Side-chain swaps in a minibinder against an HxlR-type helix-turn-helix protein

The binder covered a surface of the target, an HTH hxlR-type domain-containing protein, formed by two strands, the loop between them and neighboring helices. Hydrophobic side chains lay there among arginines and other polar residues.

Target sequence: MRPAMVHSEQGCQQYQHAIELIGKRWTGLVIMVLLDGPQRFSAIAEQLGGVSDRMLSERLKELESEGMIERRVYAETPVRIEYRLTPKGAALAPVIEAVQQWSRAWPQEEYAEPQEEAA

Starting binder, 90 residues: HNQAVKAVLELFSFEDFFEQFLRAREAHKRAKAALAAAGGDEEAEEAIDEAIDNMYDAYDLLLTYIDEAEEEDEEEEEEVEEVERILRSL

Predicted structure:
Amino acid sequence: MRPAMVHSEQGCQQYQHAIELIGKRWTGLVIMVLLDGPQRFSAIAEQLGGVSDRMLSERLKELESEGMIERRVYAETPVRIEYRLTPKGAALAPVIEAVQQWSRAWPQEEYAEPQEEAA
Amino acid sequence: HNQAVKAVLELFSFEDFFEQFLRAREAHKRAKAALAAAGGDEEAEEAIDEAIDNMYDAYDLLLTYIDEAEEEDEEEEEEVEEVERILRSL
């Protein structure tokens, strides 16, 4: 018997894919913004702050192709689009929240908030 | 597969969405002029915000059209780049 169980080749590839997906800039924040319900492009951009329009468009396209979000199109005058999480996308939220909790517990010095010395 | 998006793209052309952008931009200009004339008009401020949101909706539709197109169109991409420049100037 082999002493250690190792991940299957497919399991390693699936894990790597998931890590690379959530590690792309803005991806986790898009998912977190959409937890409150459907949002227009402009609302997502505003909440992220600092993302370029083209970069946000690319992230939304990638998340849609991965089945994480869905476009809802309203054929009104004017025509409009909203984005919402799919069940698959919503299921990733606890993972993203865990990353946030870890980063708050172990902050990088260059992003750390100033501490109060006289309390 | 997003069938609702495909259905909308069968009903509307790139030019339709570009005109939608231009109309929202005109509404934005009118709302800004009204705010300047009234000095602190809350209704004008709300109209400005809505016009900006509508400009971004049209932009999203323009990008969606290009992304779903089977062939690239250099003139359409150039027009989207101008839309992006206008949005950055807001």

All structures and outcomes here were computed, and none was tested experimentally. Every swap was made in the binder, on the running best, which changed only when a candidate improved on it.

Aspartate 67 to glutamate, with glutamate 77 to aspartate, seemed to leave predicted affinity intact. In the third helix, Glu67 still lay against target Lys61 but lost the salt bridge. Position 77 made no lasting contact either way.

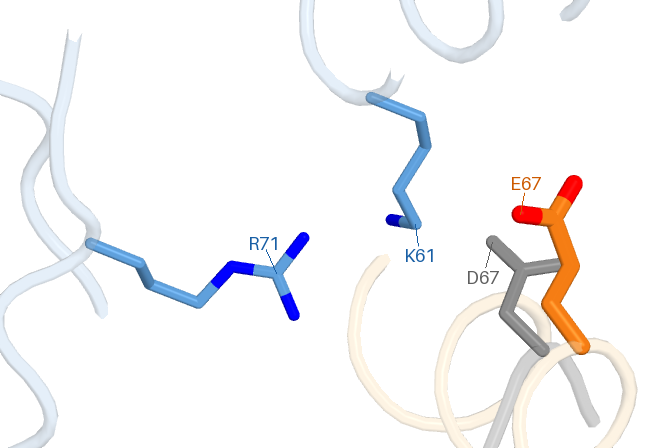
Aspartate 67 to glutamate near target Lys61 and Arg71, with the old side chain gray, the new one orange and target residues blue. Only one of the repeated predictions is pictured each time, with dashes for its possible hydrogen bonds; the discussion ignores those that don't recur across predictions.

Relative to the running best, phenylalanine 17 to arginine with aspartate 53 to asparagine weakened the modelled association. Arg17 gave up a hydrophobic contact with target Val79. Neutral Asn53 kept the hydrogen bond to target Ser42 but lost the salt bridge to target Arg40. Either change could have been responsible.

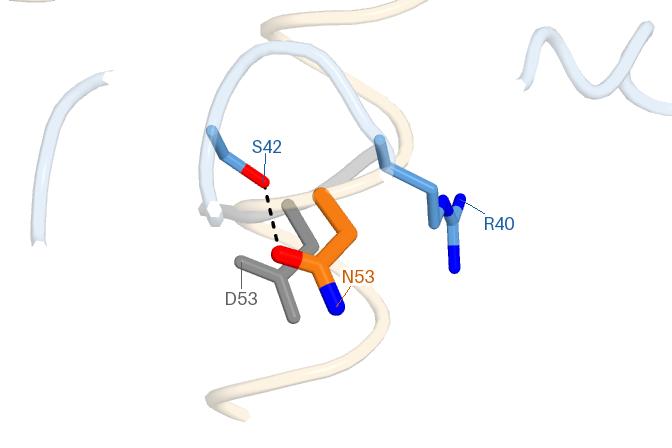
Aspartate 53 to asparagine near target Arg40 and Ser42.

Leucine 61 to arginine had a strongly unfavorable predicted effect on binding. The leucine had nestled against target Val79 and Ile81. Arginine retained Ile81 but brought its charge near target Arg71, so repulsion and poorer hydrophobic packing probably both contributed.

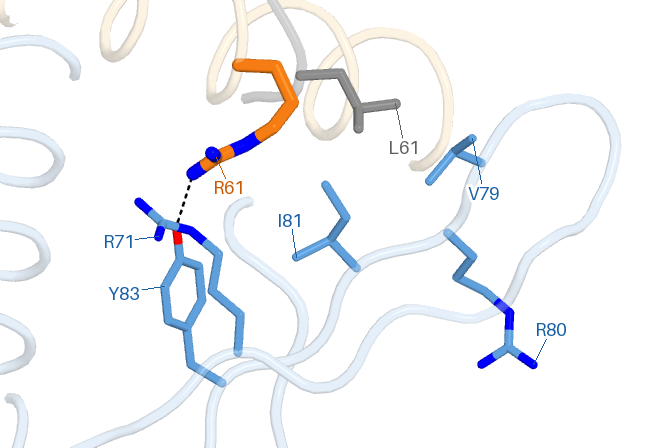
Leucine 61 to arginine near target Arg71, Val79 and Ile81.

With aspartate 60 to serine, computed engagement of the target persisted essentially unchanged. Serine preserved the packing against target Ile81 and Tyr83 and the hydrogen bond to Tyr83, suggesting that the charge was dispensable here.

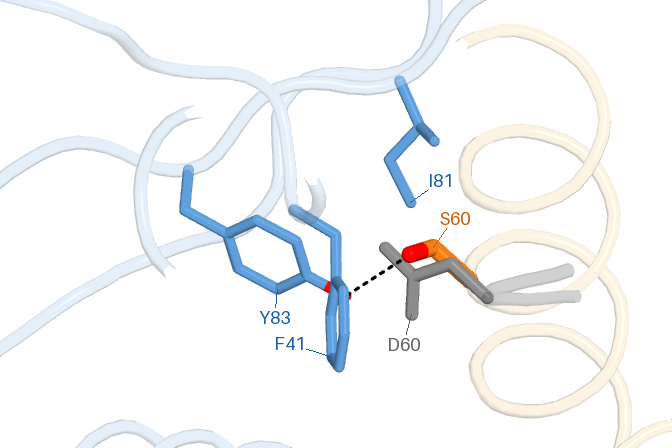
Aspartate 60 to serine near target Phe41, Ile81 and Tyr83.

Carrying glutamine 20 to methionine and aspartate 60 to isoleucine, the binder was predicted to bind about as before. Met20 lost the hydrogen bond to the backbone of target Val79. Ile60 lost the one to target Tyr83 but reached target Phe41, perhaps in compensation.

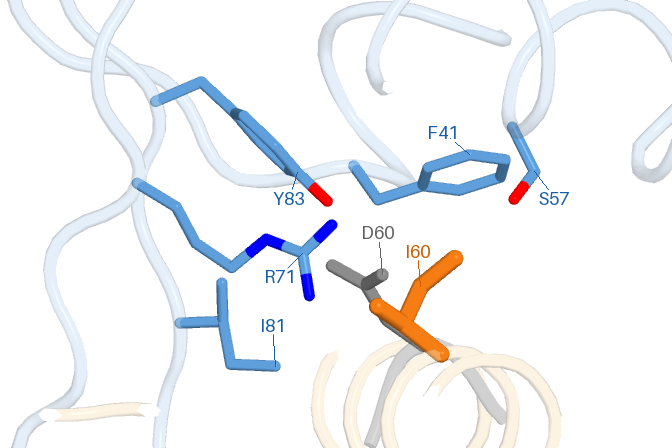
Aspartate 60 to isoleucine near target Phe41, Ile81 and Tyr83.

Once alanine 4 was swapped to aspartate, the predicted interaction was strengthened, and this candidate became the running best. In the first helix, alanine had only grazed target Val73, and aspartate found no stable partner. Binder Val8 and Phe12 newly met target Ala75, so the benefit may have been indirect.

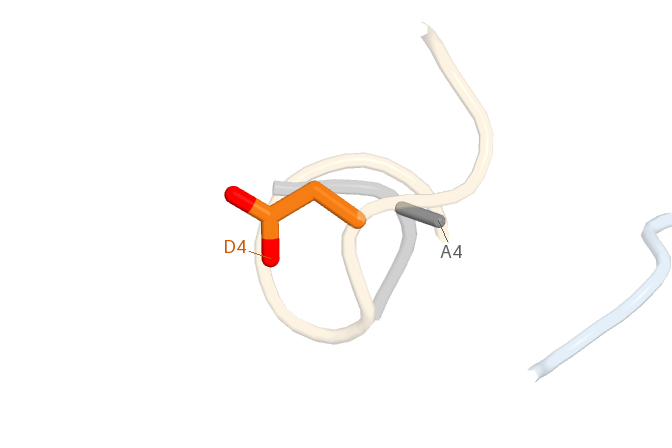
Alanine 4 to aspartate, with no target residue close enough to draw.

Glutamate 50 to arginine, with aspartate 53 to isoleucine, appeared to leave computed affinity unchanged. Position 50 lost its salt bridge to target Arg40, while position 53 moved its packing from target Ser42 to Arg40. These acids were evidently replaceable together at this stage.

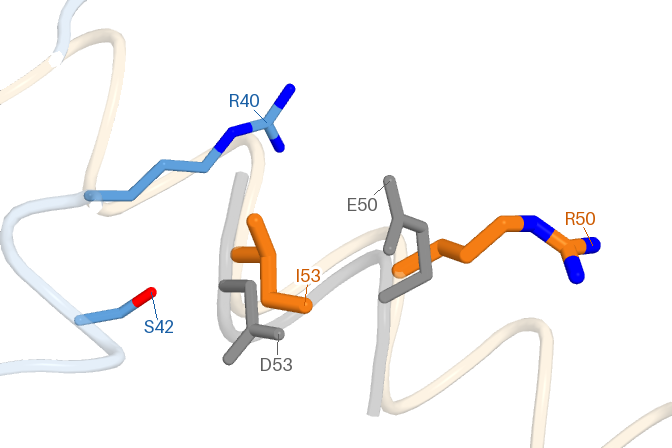
Aspartate 53 to isoleucine and glutamate 50 to arginine near target Arg40 and Ser42.

Leucine 63 to phenylalanine did not appreciably alter the modelled association. The ring rested on target Arg54 and Ser57, which leucine had only brushed, but the added contact brought no clear benefit.

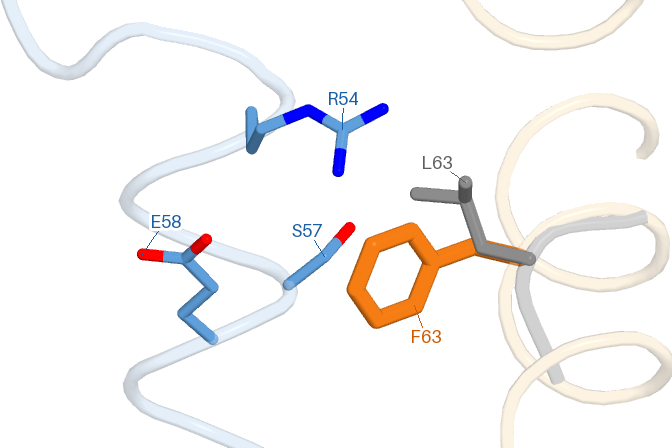
Leucine 63 to phenylalanine near target Arg54, Ser57 and Glu58.

For aspartate 57 to serine, the predicted effect on binding was unfavorable. Aspartate had formed a salt bridge with target Arg40 and hydrogen bonds with target Ser42. The binder shifted, and serine instead bonded to the backbone of target Ile81, while binder Asp60 slipped off target Phe41 and Tyr83.

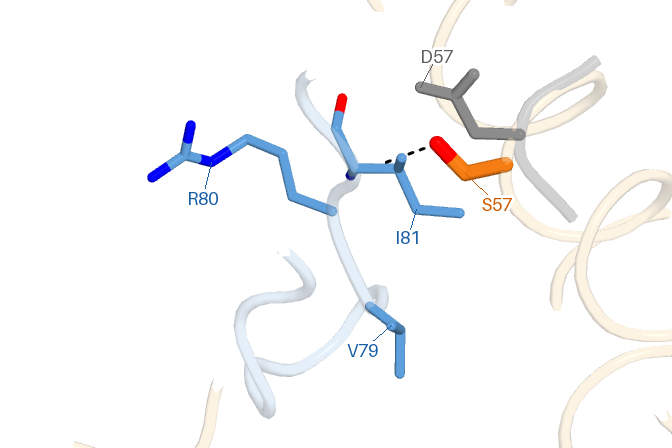
Aspartate 57 to serine near target Val79, Arg80 and Ile81, with the old binder overlaid on the new pose.

With aspartate 57 to alanine, computed engagement intensified, giving a new running best. Alanine surrendered the same polar contacts and the binder again shifted, setting the methyl group against target Ile81 and bringing binder Val8 onto target Val79. Since serine had fared worse, a nonpolar surface probably mattered more than smallness alone.

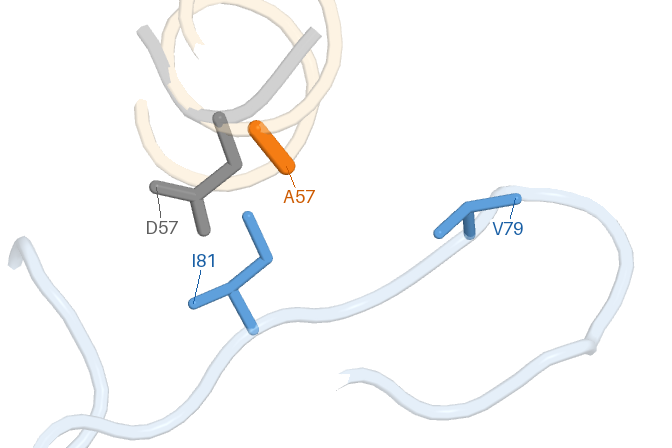
Aspartate 57 to alanine near target Val79 and Ile81, with the old binder overlaid on the new pose.

After leucine 63 to arginine, the binder was expected to bind much as before. Leucine now lay against target Lys61, which arginine scarcely reached, so that contact seemed to matter little.

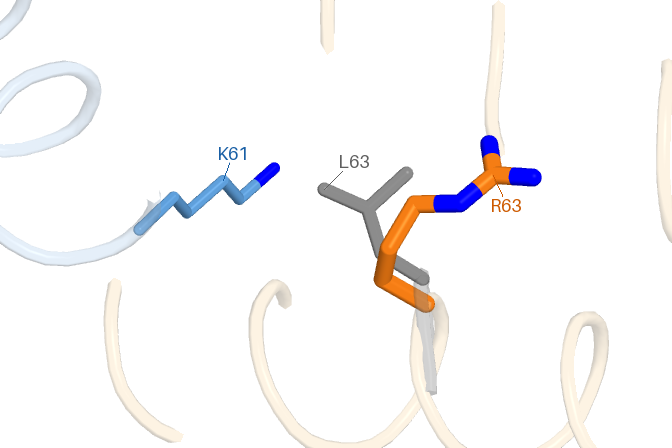
Leucine 63 to arginine near target Lys61.

Once aspartate 53 was swapped to tyrosine, the predicted interaction was severely undermined. Aspartate had held target Arg40 by a salt bridge and target Ser42 by hydrogen bonds. Tyrosine reached toward target Arg80 and Ile81 instead, and binder Asp4, Val8 and Asp49 lost contacts. Isoleucine had been tolerated in an earlier pair, so the ring's bulk may have been the problem.

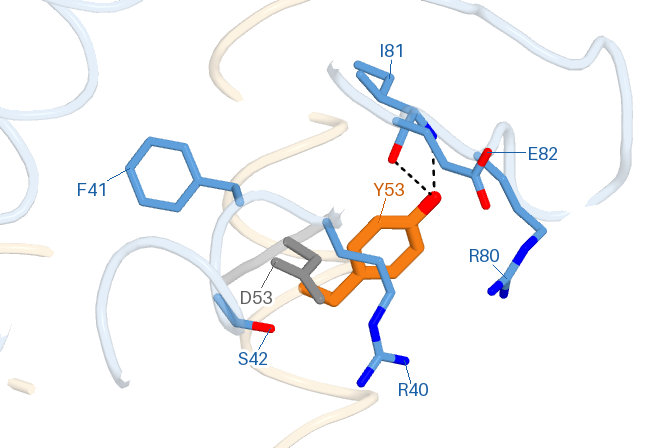
Aspartate 53 to tyrosine near target Arg40, Ser42, Arg80 and Ile81.

Alanine 57 to glutamate seemed to diminish predicted affinity. Glutamate restored a salt bridge to target Arg40 and bonded to the backbone of target Ile81, but the binder moved and lost contacts that had arrived with alanine. This again suggested that a small nonpolar residue suited the position.

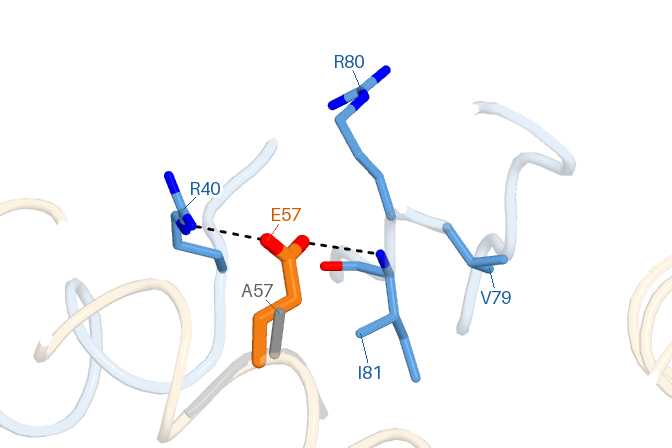
Alanine 57 to glutamate near target Arg40, Arg80 and Ile81, with the old binder overlaid on the new pose.

Relative to the running best, leucine 11 to glutamate greatly weakened the modelled association. Leucine had only skimmed target Ala75, so its own contacts did not explain the drop. Binder Phe12 left Ala75 and binder Asp53 loosened from target Ser42, hinting that the leucine supported the binder's shape.

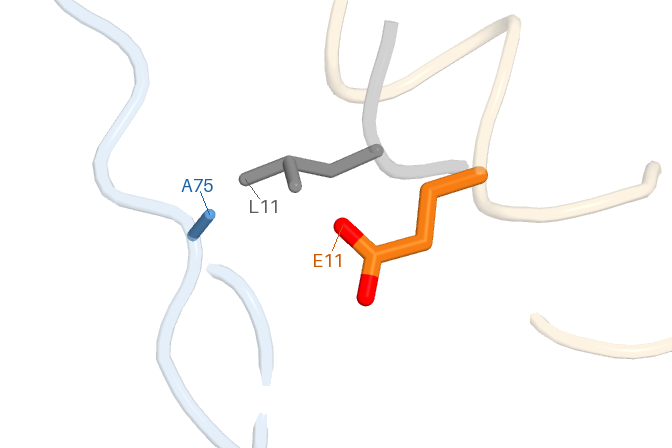
Leucine 11 to glutamate near target Ala75.

Asparagine 54 to valine had essentially no predicted effect on binding. Both side chains lay against target Pro78, a contact that apparently needed no polar group.

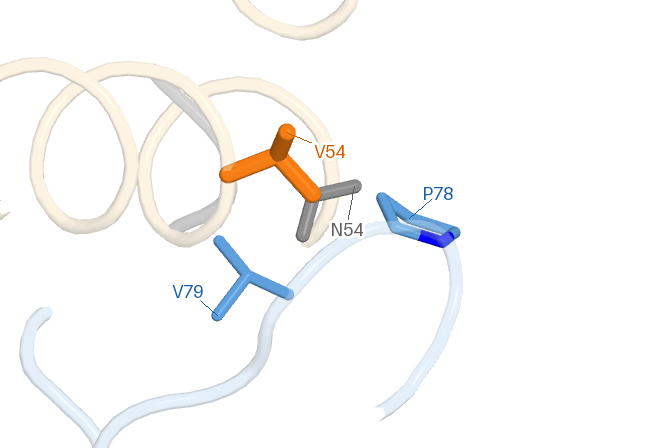
Asparagine 54 to valine near target Pro78 and Val79.

With aspartate 60 to glutamate, computed engagement waned sharply. In the running best, aspartate touched target Ile81 and formed a salt bridge with target Arg71. Glutamate went to target Phe41 and Tyr83 instead, and the binder shifted, pulling its Val8 off target Ala75 and Val79. Given the earlier tolerance of serine and isoleucine, the longer reach was a plausible cause.

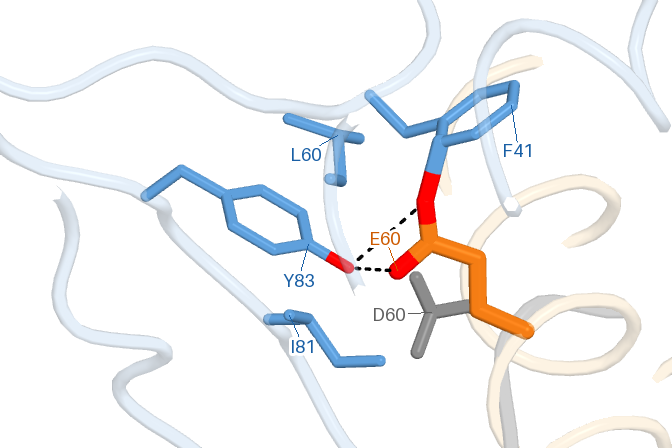
Aspartate 60 to glutamate near target Phe41, Ile81 and Tyr83, with the old binder overlaid on the new pose.

With tyrosine 56 to methionine and arginine 88 to aspartate, the binder was predicted to bind more tightly, and both swaps entered the running best. Met56 kept the packing against target Phe41 and Asp53, while binder Tyr59 settled onto target Arg54 and Ser57. In the fourth helix, Asp88 replaced a like-charge encounter with target Arg54 by a salt bridge. That was chemically sensible, but neither swap was tested alone.

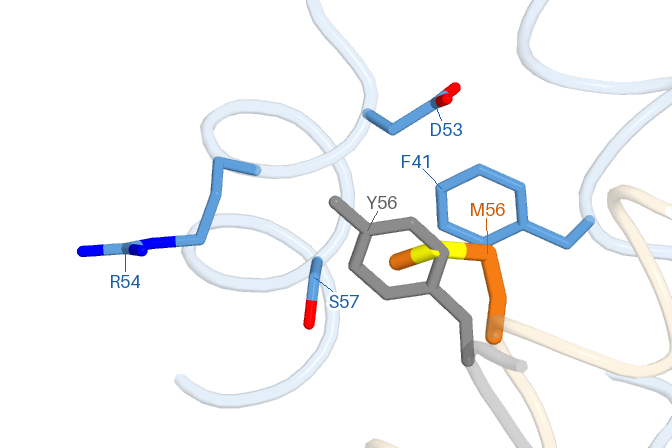
Tyrosine 56 to methionine near target Phe41, Asp53, Arg54 and Ser57.

Once methionine 56 was swapped to lysine, the predicted interaction was badly undermined. Lysine gained a salt bridge to target Asp53, yet the binder shifted and its first helix lost contacts with target Arg72 and Val79. Target Phe41 probably favored an uncharged neighbor, as tyrosine and methionine had been.

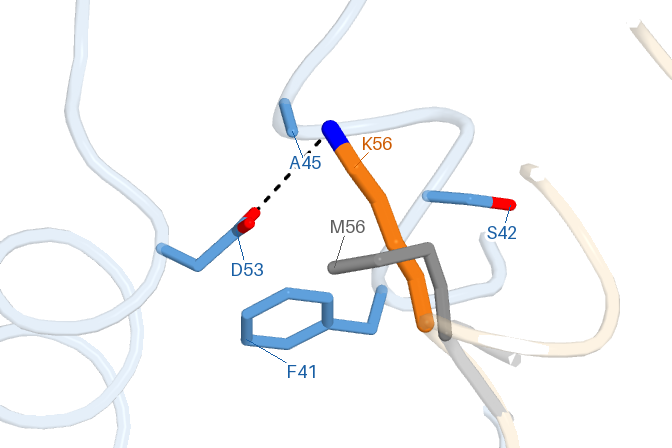
Methionine 56 to lysine near target Phe41, Ser42 and Asp53, with the old binder overlaid on the new pose.

Leucine 63 to tyrosine seemed to leave computed affinity intact. Tyrosine leaned on target Lys61 as leucine had, consistent with a tolerant position.

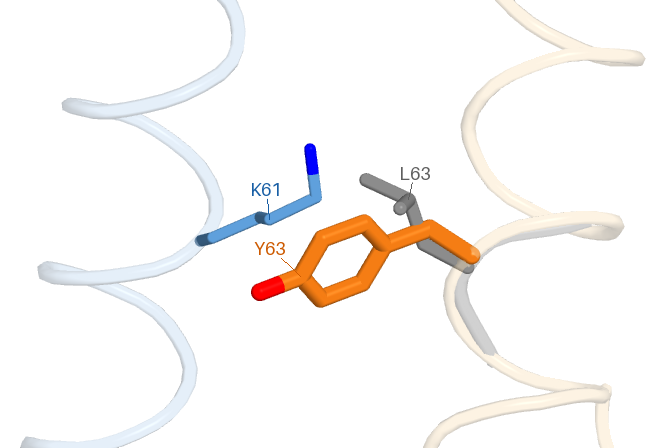
Leucine 63 to tyrosine near target Lys61.

The overall best design carried alanine 4 to aspartate, aspartate 57 to alanine, tyrosine 56 to methionine and arginine 88 to aspartate. It was predicted to bind far better than the start, with a confidently modelled interface.

Final binder: HNQDVKAVLELFSFEDFFEQFLRAREAHKRAKAALAAAGGDEEAEEAIDEAIDNMMAAYDLLLTYIDEAEEEDEEEEEEVEEVERILDSL

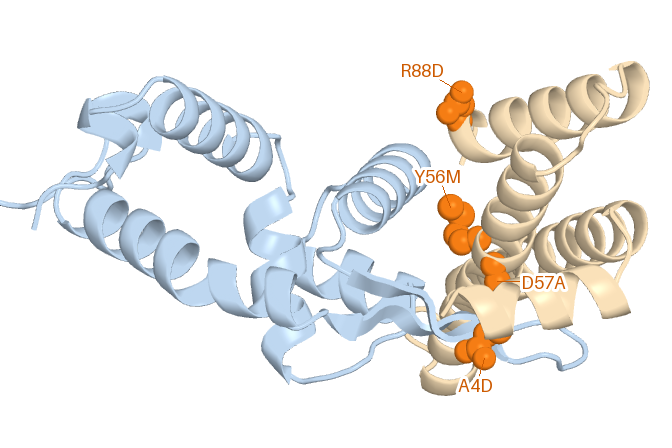
The final complex, with the target pale blue, the binder pale orange and side chains that differ from the start as orange spheres.

The predictions favored nonpolar cover for the target's strands and loop: binder Val8 and Phe12 on target Ala75 and Val79, Leu61 on target Val79 and Ile81, and a small Ala57 on target Ile81. They also favored an uncharged residue at binder position 56 against target Phe41. Around this core, binder aspartates 4, 53, 60 and 88 paired with target arginines 72, 40, 71 and 54, respectively, although not every acid proved essential. Binder positions 54 and 63 tolerated the swaps tried.

The predictions argued against positive charge at binder positions 56 and 61, serine or an acid at 57, tyrosine at 53, and glutamate at 11 or 60. A new salt bridge was no assurance of better predicted binding when it came at the expense of packing elsewhere.